# Designing a minibinder for a bacterial peptidyl-prolyl cis-trans isomerase

Target sequence: MKCIITTEGFGDMVFELYPGLAPVTVKNFVDMVNSGFYNGLAWCRIVKDYVIQAGSPDNDIMTDSEWHIKGEFAENGVPNPIPHKRGALSMARDDAYDTAGTQFFVVHKDAHKLDGRYAAFGQLVSGFEVLDRIADLPTHGPESWNKPLEMPVMTSIRIEMEE

Starting binder: SDQDYQPKNVAEVTDAELQSLIEAGIFPFFSLIDYSDDDEDEENLSPEEKEERMKLRVKYVRLRLLKRQELKERQ

In silico complex, binder last:
């Protein structure tokens, strides 16, 4: 199961998804992709050498989602062996463990401090140069949540299944 | 639950009160926007650097609480 994210002006990132390792997380993500929820949203937080983040319906990281899913990670009692290495795809959340909804992030540089604390559910397999160019974009800095000066738009997100 | 802290009026909560709540573990995780590493990095910080990080945490917590309040009022 693959996910392709096309970012306007940057290109494609291709992820392998792991429905067997994070089933609730992958189902929630795939349902949103297939409904068109993510199309036209932007990478709204960029922390070079850490993560790039997207999936907020108004491109504001402070926006809570209308629903939450079970946090599929070890600190919440759910085994998840997927490491937060470079290219890992994982769910953002609020302070509580069961608060992921729509927002996700891609790890720019290895961030193993997140292992067991966030629900990783995929891994970048193609487009590492796209990840790097997005991560290198200028931002307003930490006082503004590292909001990019010009937010790059995800024009298309789609799921590809092998039959 | 105890992990879903939301004051009735966020504007009435002072920065000092939010800092005390953070230090008491009322916010058990600062979400993905936490800029501090674990114990080693914190040990090497000057008092001024520690204060700046705490101010940023208080600001993020306040803005998150304000956004939650705003969204509930729209509904």
């Amino acid at each position: 199961m693959k996910c392709i994210i096309t970012t306007e002006g940057f290109g494609d990132m291709v992820f392998e998804l792991y429905p067997g390792l994070a089933p609730v997380t992958v189902k929630n993500f795939v349902d949103m992709v297939n409904s068109g929820f993510y199309n036209g949203l932007a990478w709204c937080r960029i922390v070079k050498d850490y993560v790039i983040q997207a999936g907020s319906p108004d491109n504001d990281i402070m926006t809570d989602s209308e629903w939450h899913i079970k946090g599929e990670f070890a600190e919440n009692g759910v085994p998840n062996p997927i490491p937060h290495k470079r290219g890992a795809l994982s769910m953002a959340r609020d302070d509580a463990y069961d608060t992921a909804g729509t927002q996700f992030f891609v790890v720019h540089k290895d961030a193993h401090k997140l292992d067991g604390r966030y629900a990783a559910f995929g891994q970048l397999v193609s487009g590492f140069e796209v990840l790097d160019r997005i991560a290198d974009l200028p931002t307003h800095g930490p006082e503004s949540w590292n909001k990019p000066l010009e937010m790059p738009v995800m024009t298309s997100i789609r799921i590809e299944m092998e039959e | 639950s105890d992990q879903d802290y939301q004051p009735k009026n966020v504007a009435e909560v002072t920065d000092a009160e939010l800092q005390s709540l953070i230090e008491a573990g009322i916010f058990p995780f600062f979400s993905l926007i936490d800029y501090s590493d674990d114990d080693e990095d914190e040990e090497n910080l000057s008092p001024e650097e520690k204060e700046e990080r705490m101010k940023l945490r208080v600001k993020y917590v306040r803005l998150r609480l304000l956004k939650r309040q705003e969204l509930k009022e729209r509904q």

All structures and binding outcomes here are computed predictions, not measurements.

## Step 1

Does L32K/Y35R/S36E enhance predicted affinity over the starting design? No, it diminishes it. In the binder's loop, L32 rests against target F105 and Y118 while its backbone hydrogen-bonds to R45. Binder Y35 meets target P142, and binder S36 has no steady partner. The variant cannot be placed reliably. A charge against aromatic rings may be the trouble, but no substitution is isolated.

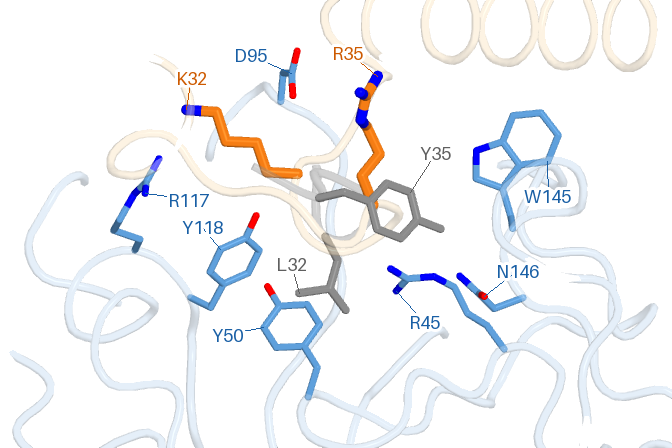
L32K and Y35R near target R45, Y50 and Y118, with old side chains gray, new ones orange and target residues blue. Throughout, dashed lines are the polar contacts of just the one model drawn; the text follows the consensus of the predictions, so the two can differ.

## Step 2

Does F29D/L32D/L56R improve or worsen predicted binding? It worsens it greatly. Binder loop residue F29 lies against target E75, R93, D95, Y97 and R117, while L56, in the binder's helix 2, grazes target E143. With three hydrophobic side chains turned into charges, no dependable binding mode emerges, and the blame cannot be divided.

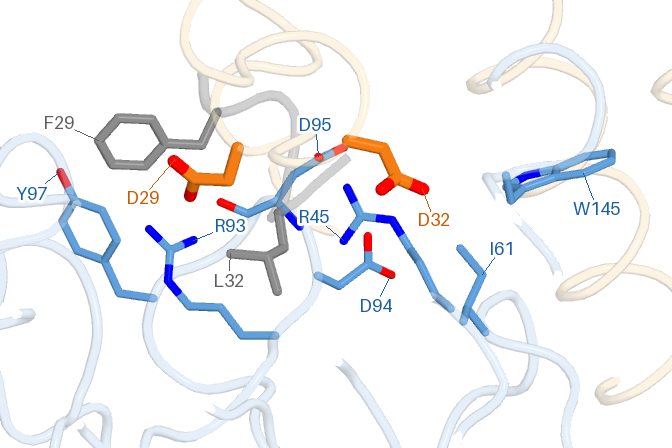
L32D and F29D, laid onto the earlier design's pose, with target R45, R93 and D95.

## Step 3

Is F27Y/P28Q/R64N neutral for binding? No, it is predicted to be strongly detrimental. Binder loop residues F27 and P28 make little or no contact, but helical R64 lies against target M62 and forms a salt bridge with D94. Uncharged asparagine cannot keep that bridge, a plausible cost, though the substitutions come together and the variant's placement is uncertain.

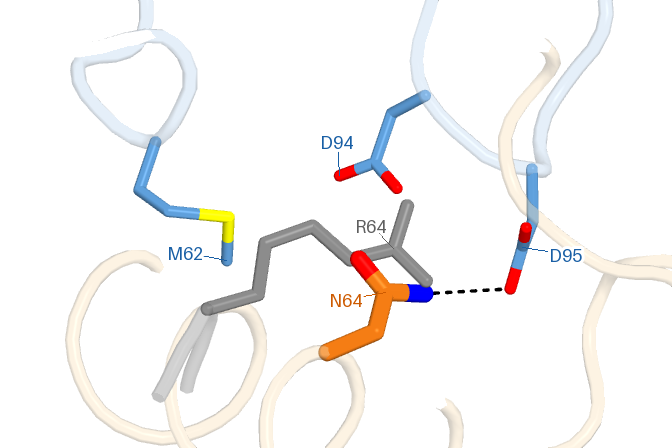
R64N with target M62, D94 and D95.

## Step 4

Does F29I/L32Y/D34E show enhanced affinity? No, predicted affinity falls, and the start remains the best design so far. The binder's loop loses a ring at 29, gains a bulky one at 32, and lengthens D34, which only brushes target Y50. A poorer fit is possible, but there is no trustworthy pose to confirm it.

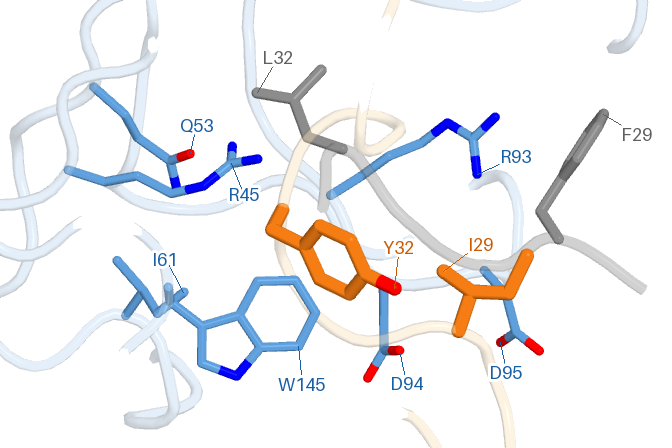
L32Y and F29I with target R45, Q53, R93 and D95.

## Step 5

Does L63D improve or worsen binding? It improves predicted binding and is carried forward. In binder helix 2, L63 touches target M62 and W145. Aspartate keeps the M62 contact and hydrogen-bonds to W145, whose ring NH suits a carboxylate partner. Binder L56, K59 and K67 also gain packing against target W145, E143 and D60, respectively, suggesting a better-seated helix.

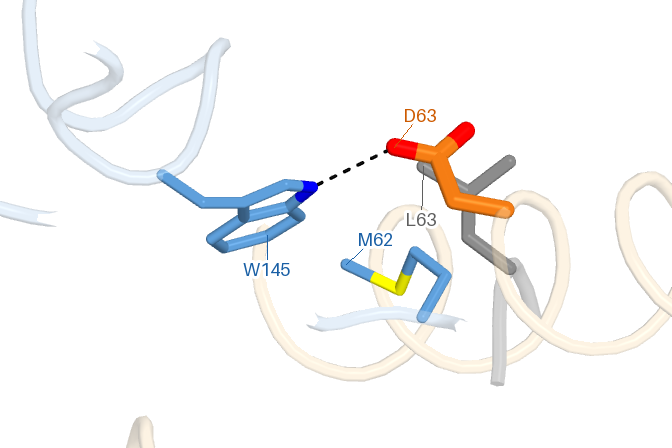
L63D with target M62 and W145.

## Step 6

Is Y35Q a neutral change? Yes, it is predicted to be neutral, and it is not kept. Binder Y35 now leans on target Y50, with a backbone hydrogen bond to K113. Glutamine loses that bond but still meets Y50, so the binder's aromatic ring seems dispensable.

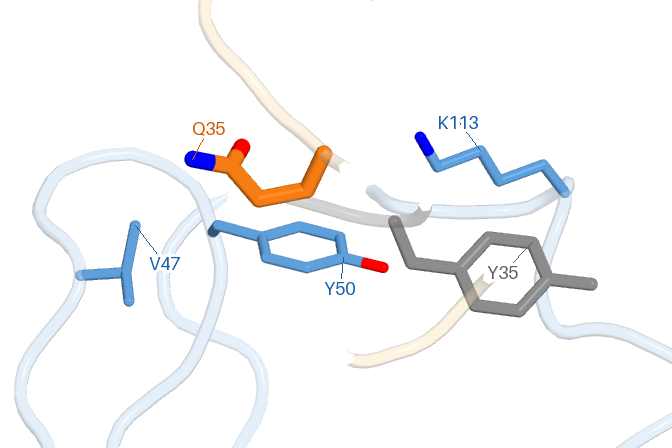
Y35Q, with the old binder laid onto the new pose, beside target V47, Y50 and K113.

## Step 7

Does D2L/Y35A/R64K enhance affinity over the best design so far? Yes, predicted affinity rises, and all three substitutions are kept. Binder loop position 2, previously without a steady partner, gains a backbone hydrogen bond to target D95. Binder A35 still touches target Y50 but loses the bond to K113, while binder K64 preserves arginine's links to target M62 and D94. Binder Q3 also picks up target H68 and T99.

Removing a negative charge near the acidic target D94 and D95 may help, but no variant tests D2L alone.

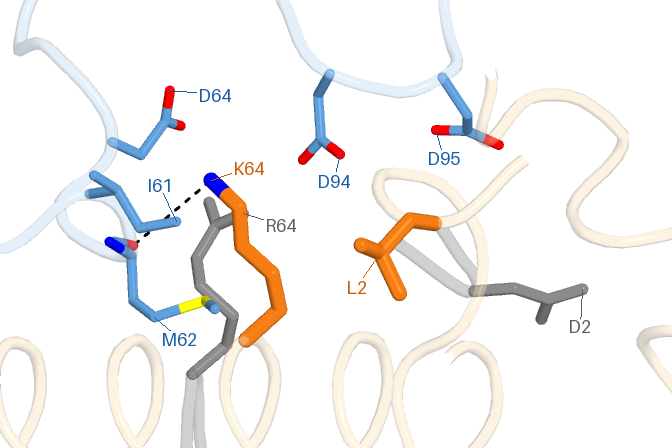
R64K and D2L with target M62, D94 and D95.

## Step 8

Does A35Y improve or worsen predicted binding? Neither; it looks neutral, so alanine stays. Tyrosine trades contact with target Y50 for V47, P142 and a hydrogen bond to N146. This reversal suggests that Y35A contributes little to the gain in step 7.

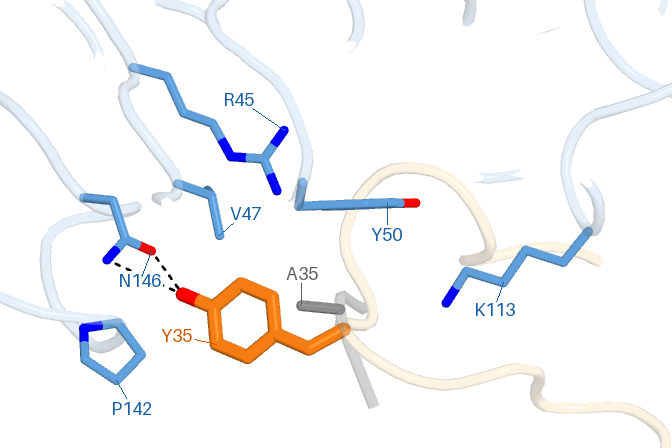
A35Y with target V47, Y50, P142 and N146.

## Step 9

Is F29Y neutral as far as binding goes? Yes, in the prediction, and it is set aside. Binder F29 sits among target R93, D95, R117 and Y118. Tyrosine adds a hydrogen bond to target Y97 but leaves R93 and Y118, apparently an even exchange.

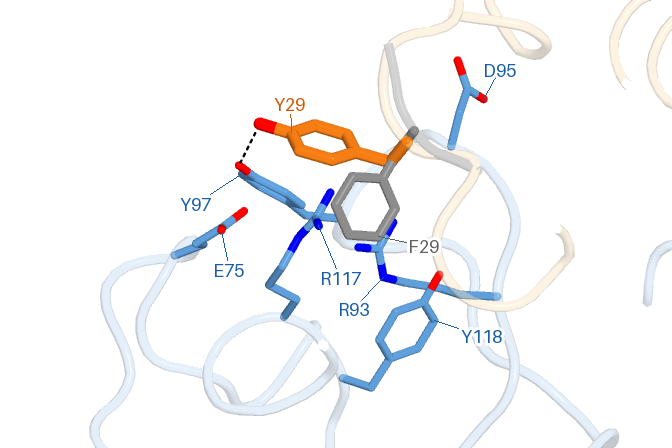
F29Y with target R93, D95, Y97 and R117.

## Step 10

Does S31M enhance predicted affinity? No, it is comparable, and serine stays. Binder loop residue S31 makes backbone hydrogen bonds to target Y50 and K113 and also bonds to R117. Methionine only skims the surface. The contacts do not explain why those losses cost so little.

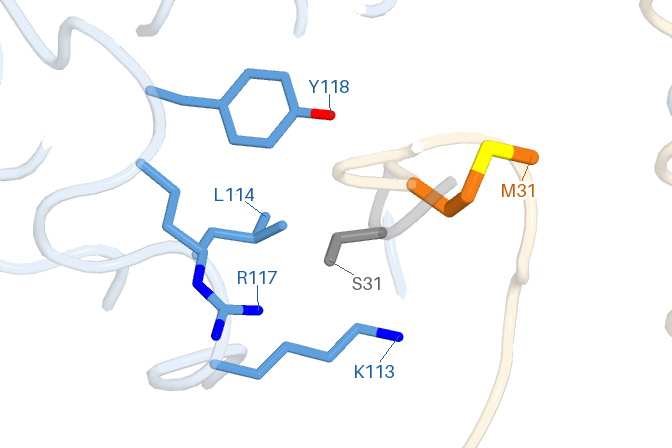
S31M with target K113, R117 and Y118.

## Step 11

Does L32I help or hurt binding? Neither, as modelled, so leucine stays. Binder L32 nestles against target V51, A92, F105 and Y118. Isoleucine loses A92 but retains the other packing and the backbone hydrogen bonds to target R45 and Y118, which seems sufficient in this design.

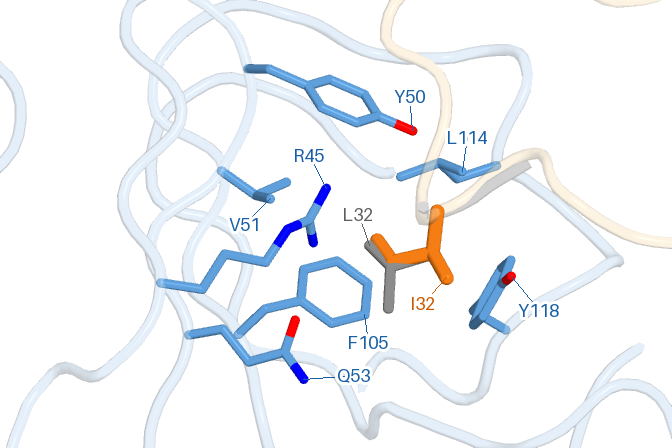
L32I with target R45, V51, F105 and Y118.

## Step 12

Is Y60R a neutral change? No, it is predicted to be detrimental and is dropped. From binder helix 2, Y60 covers target M62 and W145 and hydrogen-bonds to D94. Arginine keeps only W145, and binder F29 and S31 lose contacts too. A broad ring probably suits this hydrophobic patch better than a flexible, charged chain.

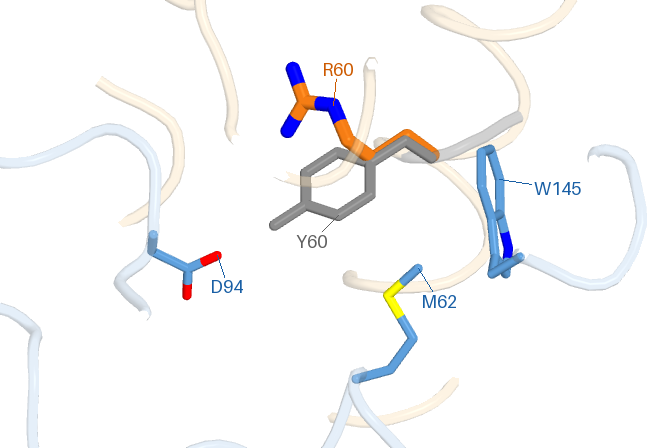
Y60R with target M62, D94 and W145.

## Step 13

Does L71K show enhanced affinity? No, computed affinity is comparable, and leucine remains. Binder L71, late in helix 2, grazes target T63. Lysine approaches the acidic target D64 and E66 without forming a salt bridge, so the position appears peripheral.

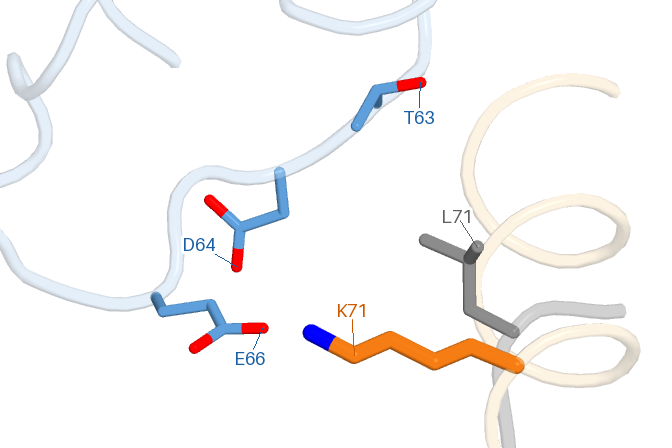
L71K with target T63, D64 and E66.

## Step 14

Does D38H improve or worsen predicted binding? Neither, and it is not adopted. Binder loop residue D38 has no lasting contact, and histidine merely brushes target K113, probably too lightly to matter.

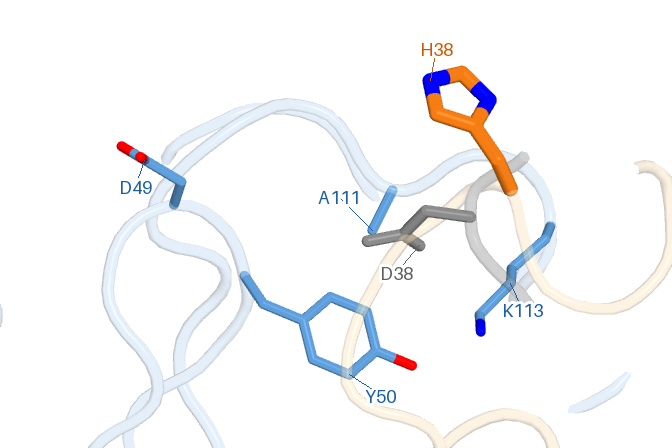
D38H with target D49, Y50 and K113.

## Step 15

Is D37Y neutral? Yes, predicted binding is about the same, so aspartate stays. Binder D37 rests against target K113, which tyrosine hardly reaches. In the same loop, binder D39 gains a salt bridge with target R117, which may compensate.

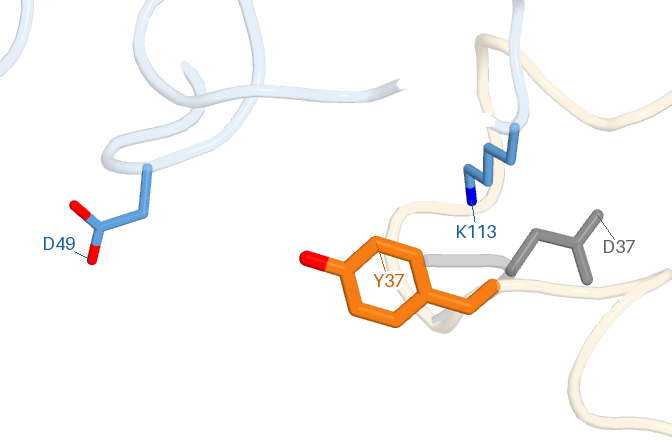
D37Y with target D49 and K113.

## Step 16

Does K59N raise affinity above the best design so far? No, modelled affinity is comparable, and lysine is retained. Binder K59, in helix 2, hydrogen-bonds to the backbone of target E143 and lies along W145. Asparagine keeps only the W145 contact, suggesting that the bond is expendable.

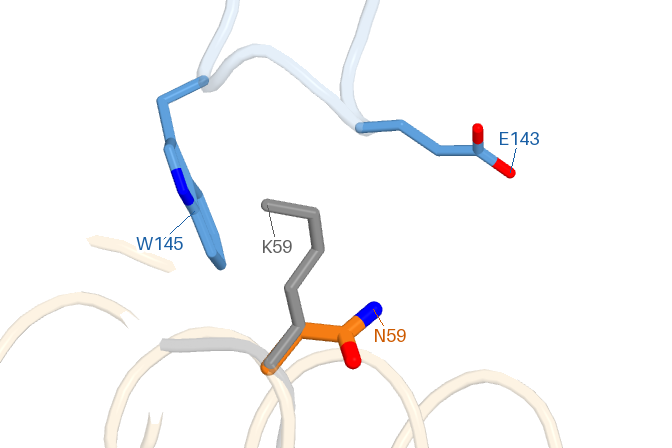
K59N with target E143 and W145.

## Step 17

Does F29D improve or worsen binding? It improves predicted binding and is carried forward. Where phenylalanine simply rests against target R93 and R117, aspartate forms salt bridges with both, apparently outweighing repulsion from nearby target E75. Binder K55 also gains a bridge to target E143, although binder Y60 loses its bond to target D94.

The same substitution appears in step 2, so that loss probably involves L32D, L56R or the different surrounding sequence.

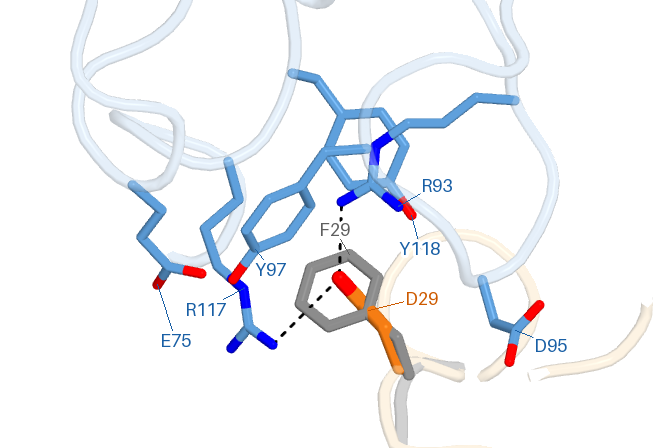
F29D with target E75, R93 and R117.

## Step 18

Is L32I neutral in the design carrying D29? No, it is predicted to be detrimental, and leucine stays. Isoleucine still meets target F105 and Y118 but loses V51, A92 and a backbone hydrogen bond to Y50. Binder S31 also loses its bond to target K113. Given the neutral result in step 11, D29 may hold the loop in a way that leaves less room for a side chain branching next to the backbone.

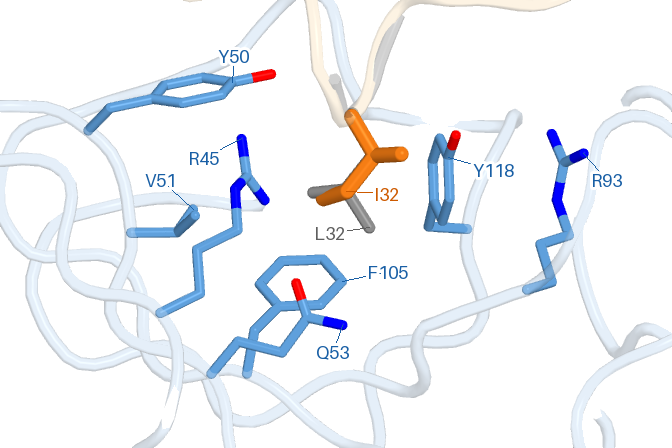
L32I with target Y50, V51, F105 and Y118.

## Step 19

Does R74M enhance predicted affinity? No, it is comparable, and arginine remains. At this far end of binder helix 2, neither side chain makes steady contact with the target.

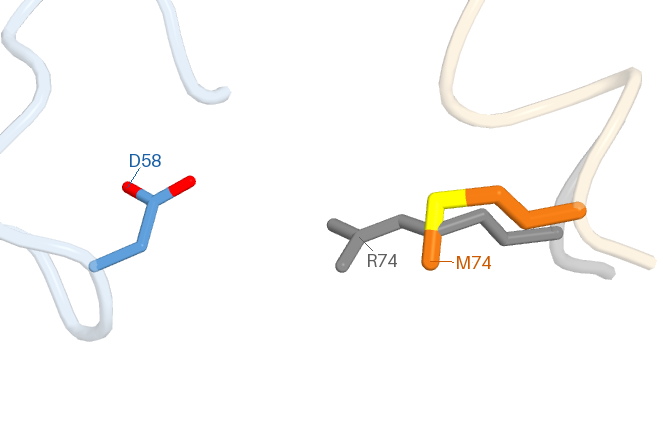
R74M with target D58.

## What this target wants from a binder

The best design overall carries D2L/F29D/Y35A/L63D/R64K. It has a confidently modelled interface and is predicted to bind far better than the start.

Final binder: SLQDYQPKNVAEVTDAELQSLIEAGIFPDFSLIDASDDDEDEENLSPEEKEERMKLRVKYVRDKLLKRQELKERQ

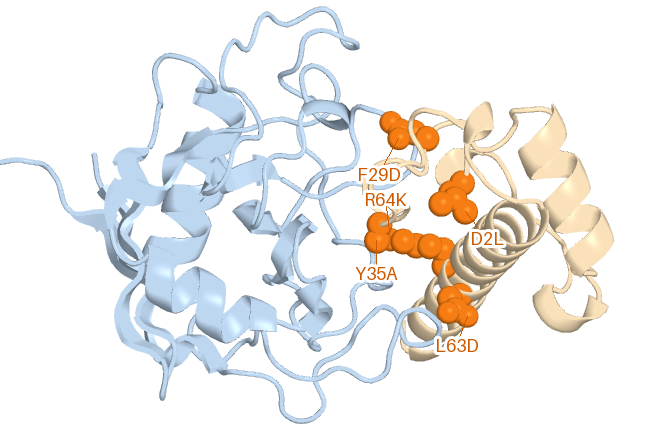
The final complex, with the target pale blue, the binder pale orange and side chains that differ from the start as orange spheres.

In the binder's loop, the predictions favor aspartate at 29, paired with target R93 and R117, over either aromatic residue tried. At 32 they favor leucine, whose side chain fits against target V51, A92, F105 and Y118 while its backbone bonds to R45, Y50 and Y118.

Along binder helix 2, they favor an aromatic residue at 60 against target M62 and W145, and aspartate at 63 to accept a hydrogen bond from W145. Every improved design has a positive charge at 64, opposite target D94. Binder K67 bridges to target D58 and D60, though it is never varied, and binder L56 meets target P142, E143 and W145, though it is never changed alone. Leucine at binder position 2, beside target D94 and D95, is favored as part of a combination.

Binder positions 31, 35, 37, 38, 59, 71 and 74 tolerate the single substitutions tried, with no predicted gain. The predictions argue against arginine at 60 and, once D29 is present, even the conservative isoleucine at 32. Charged or aromatic residues at 32, arginine at 56 and loss of the charge at 64 also look risky, although that evidence comes only from combined substitutions.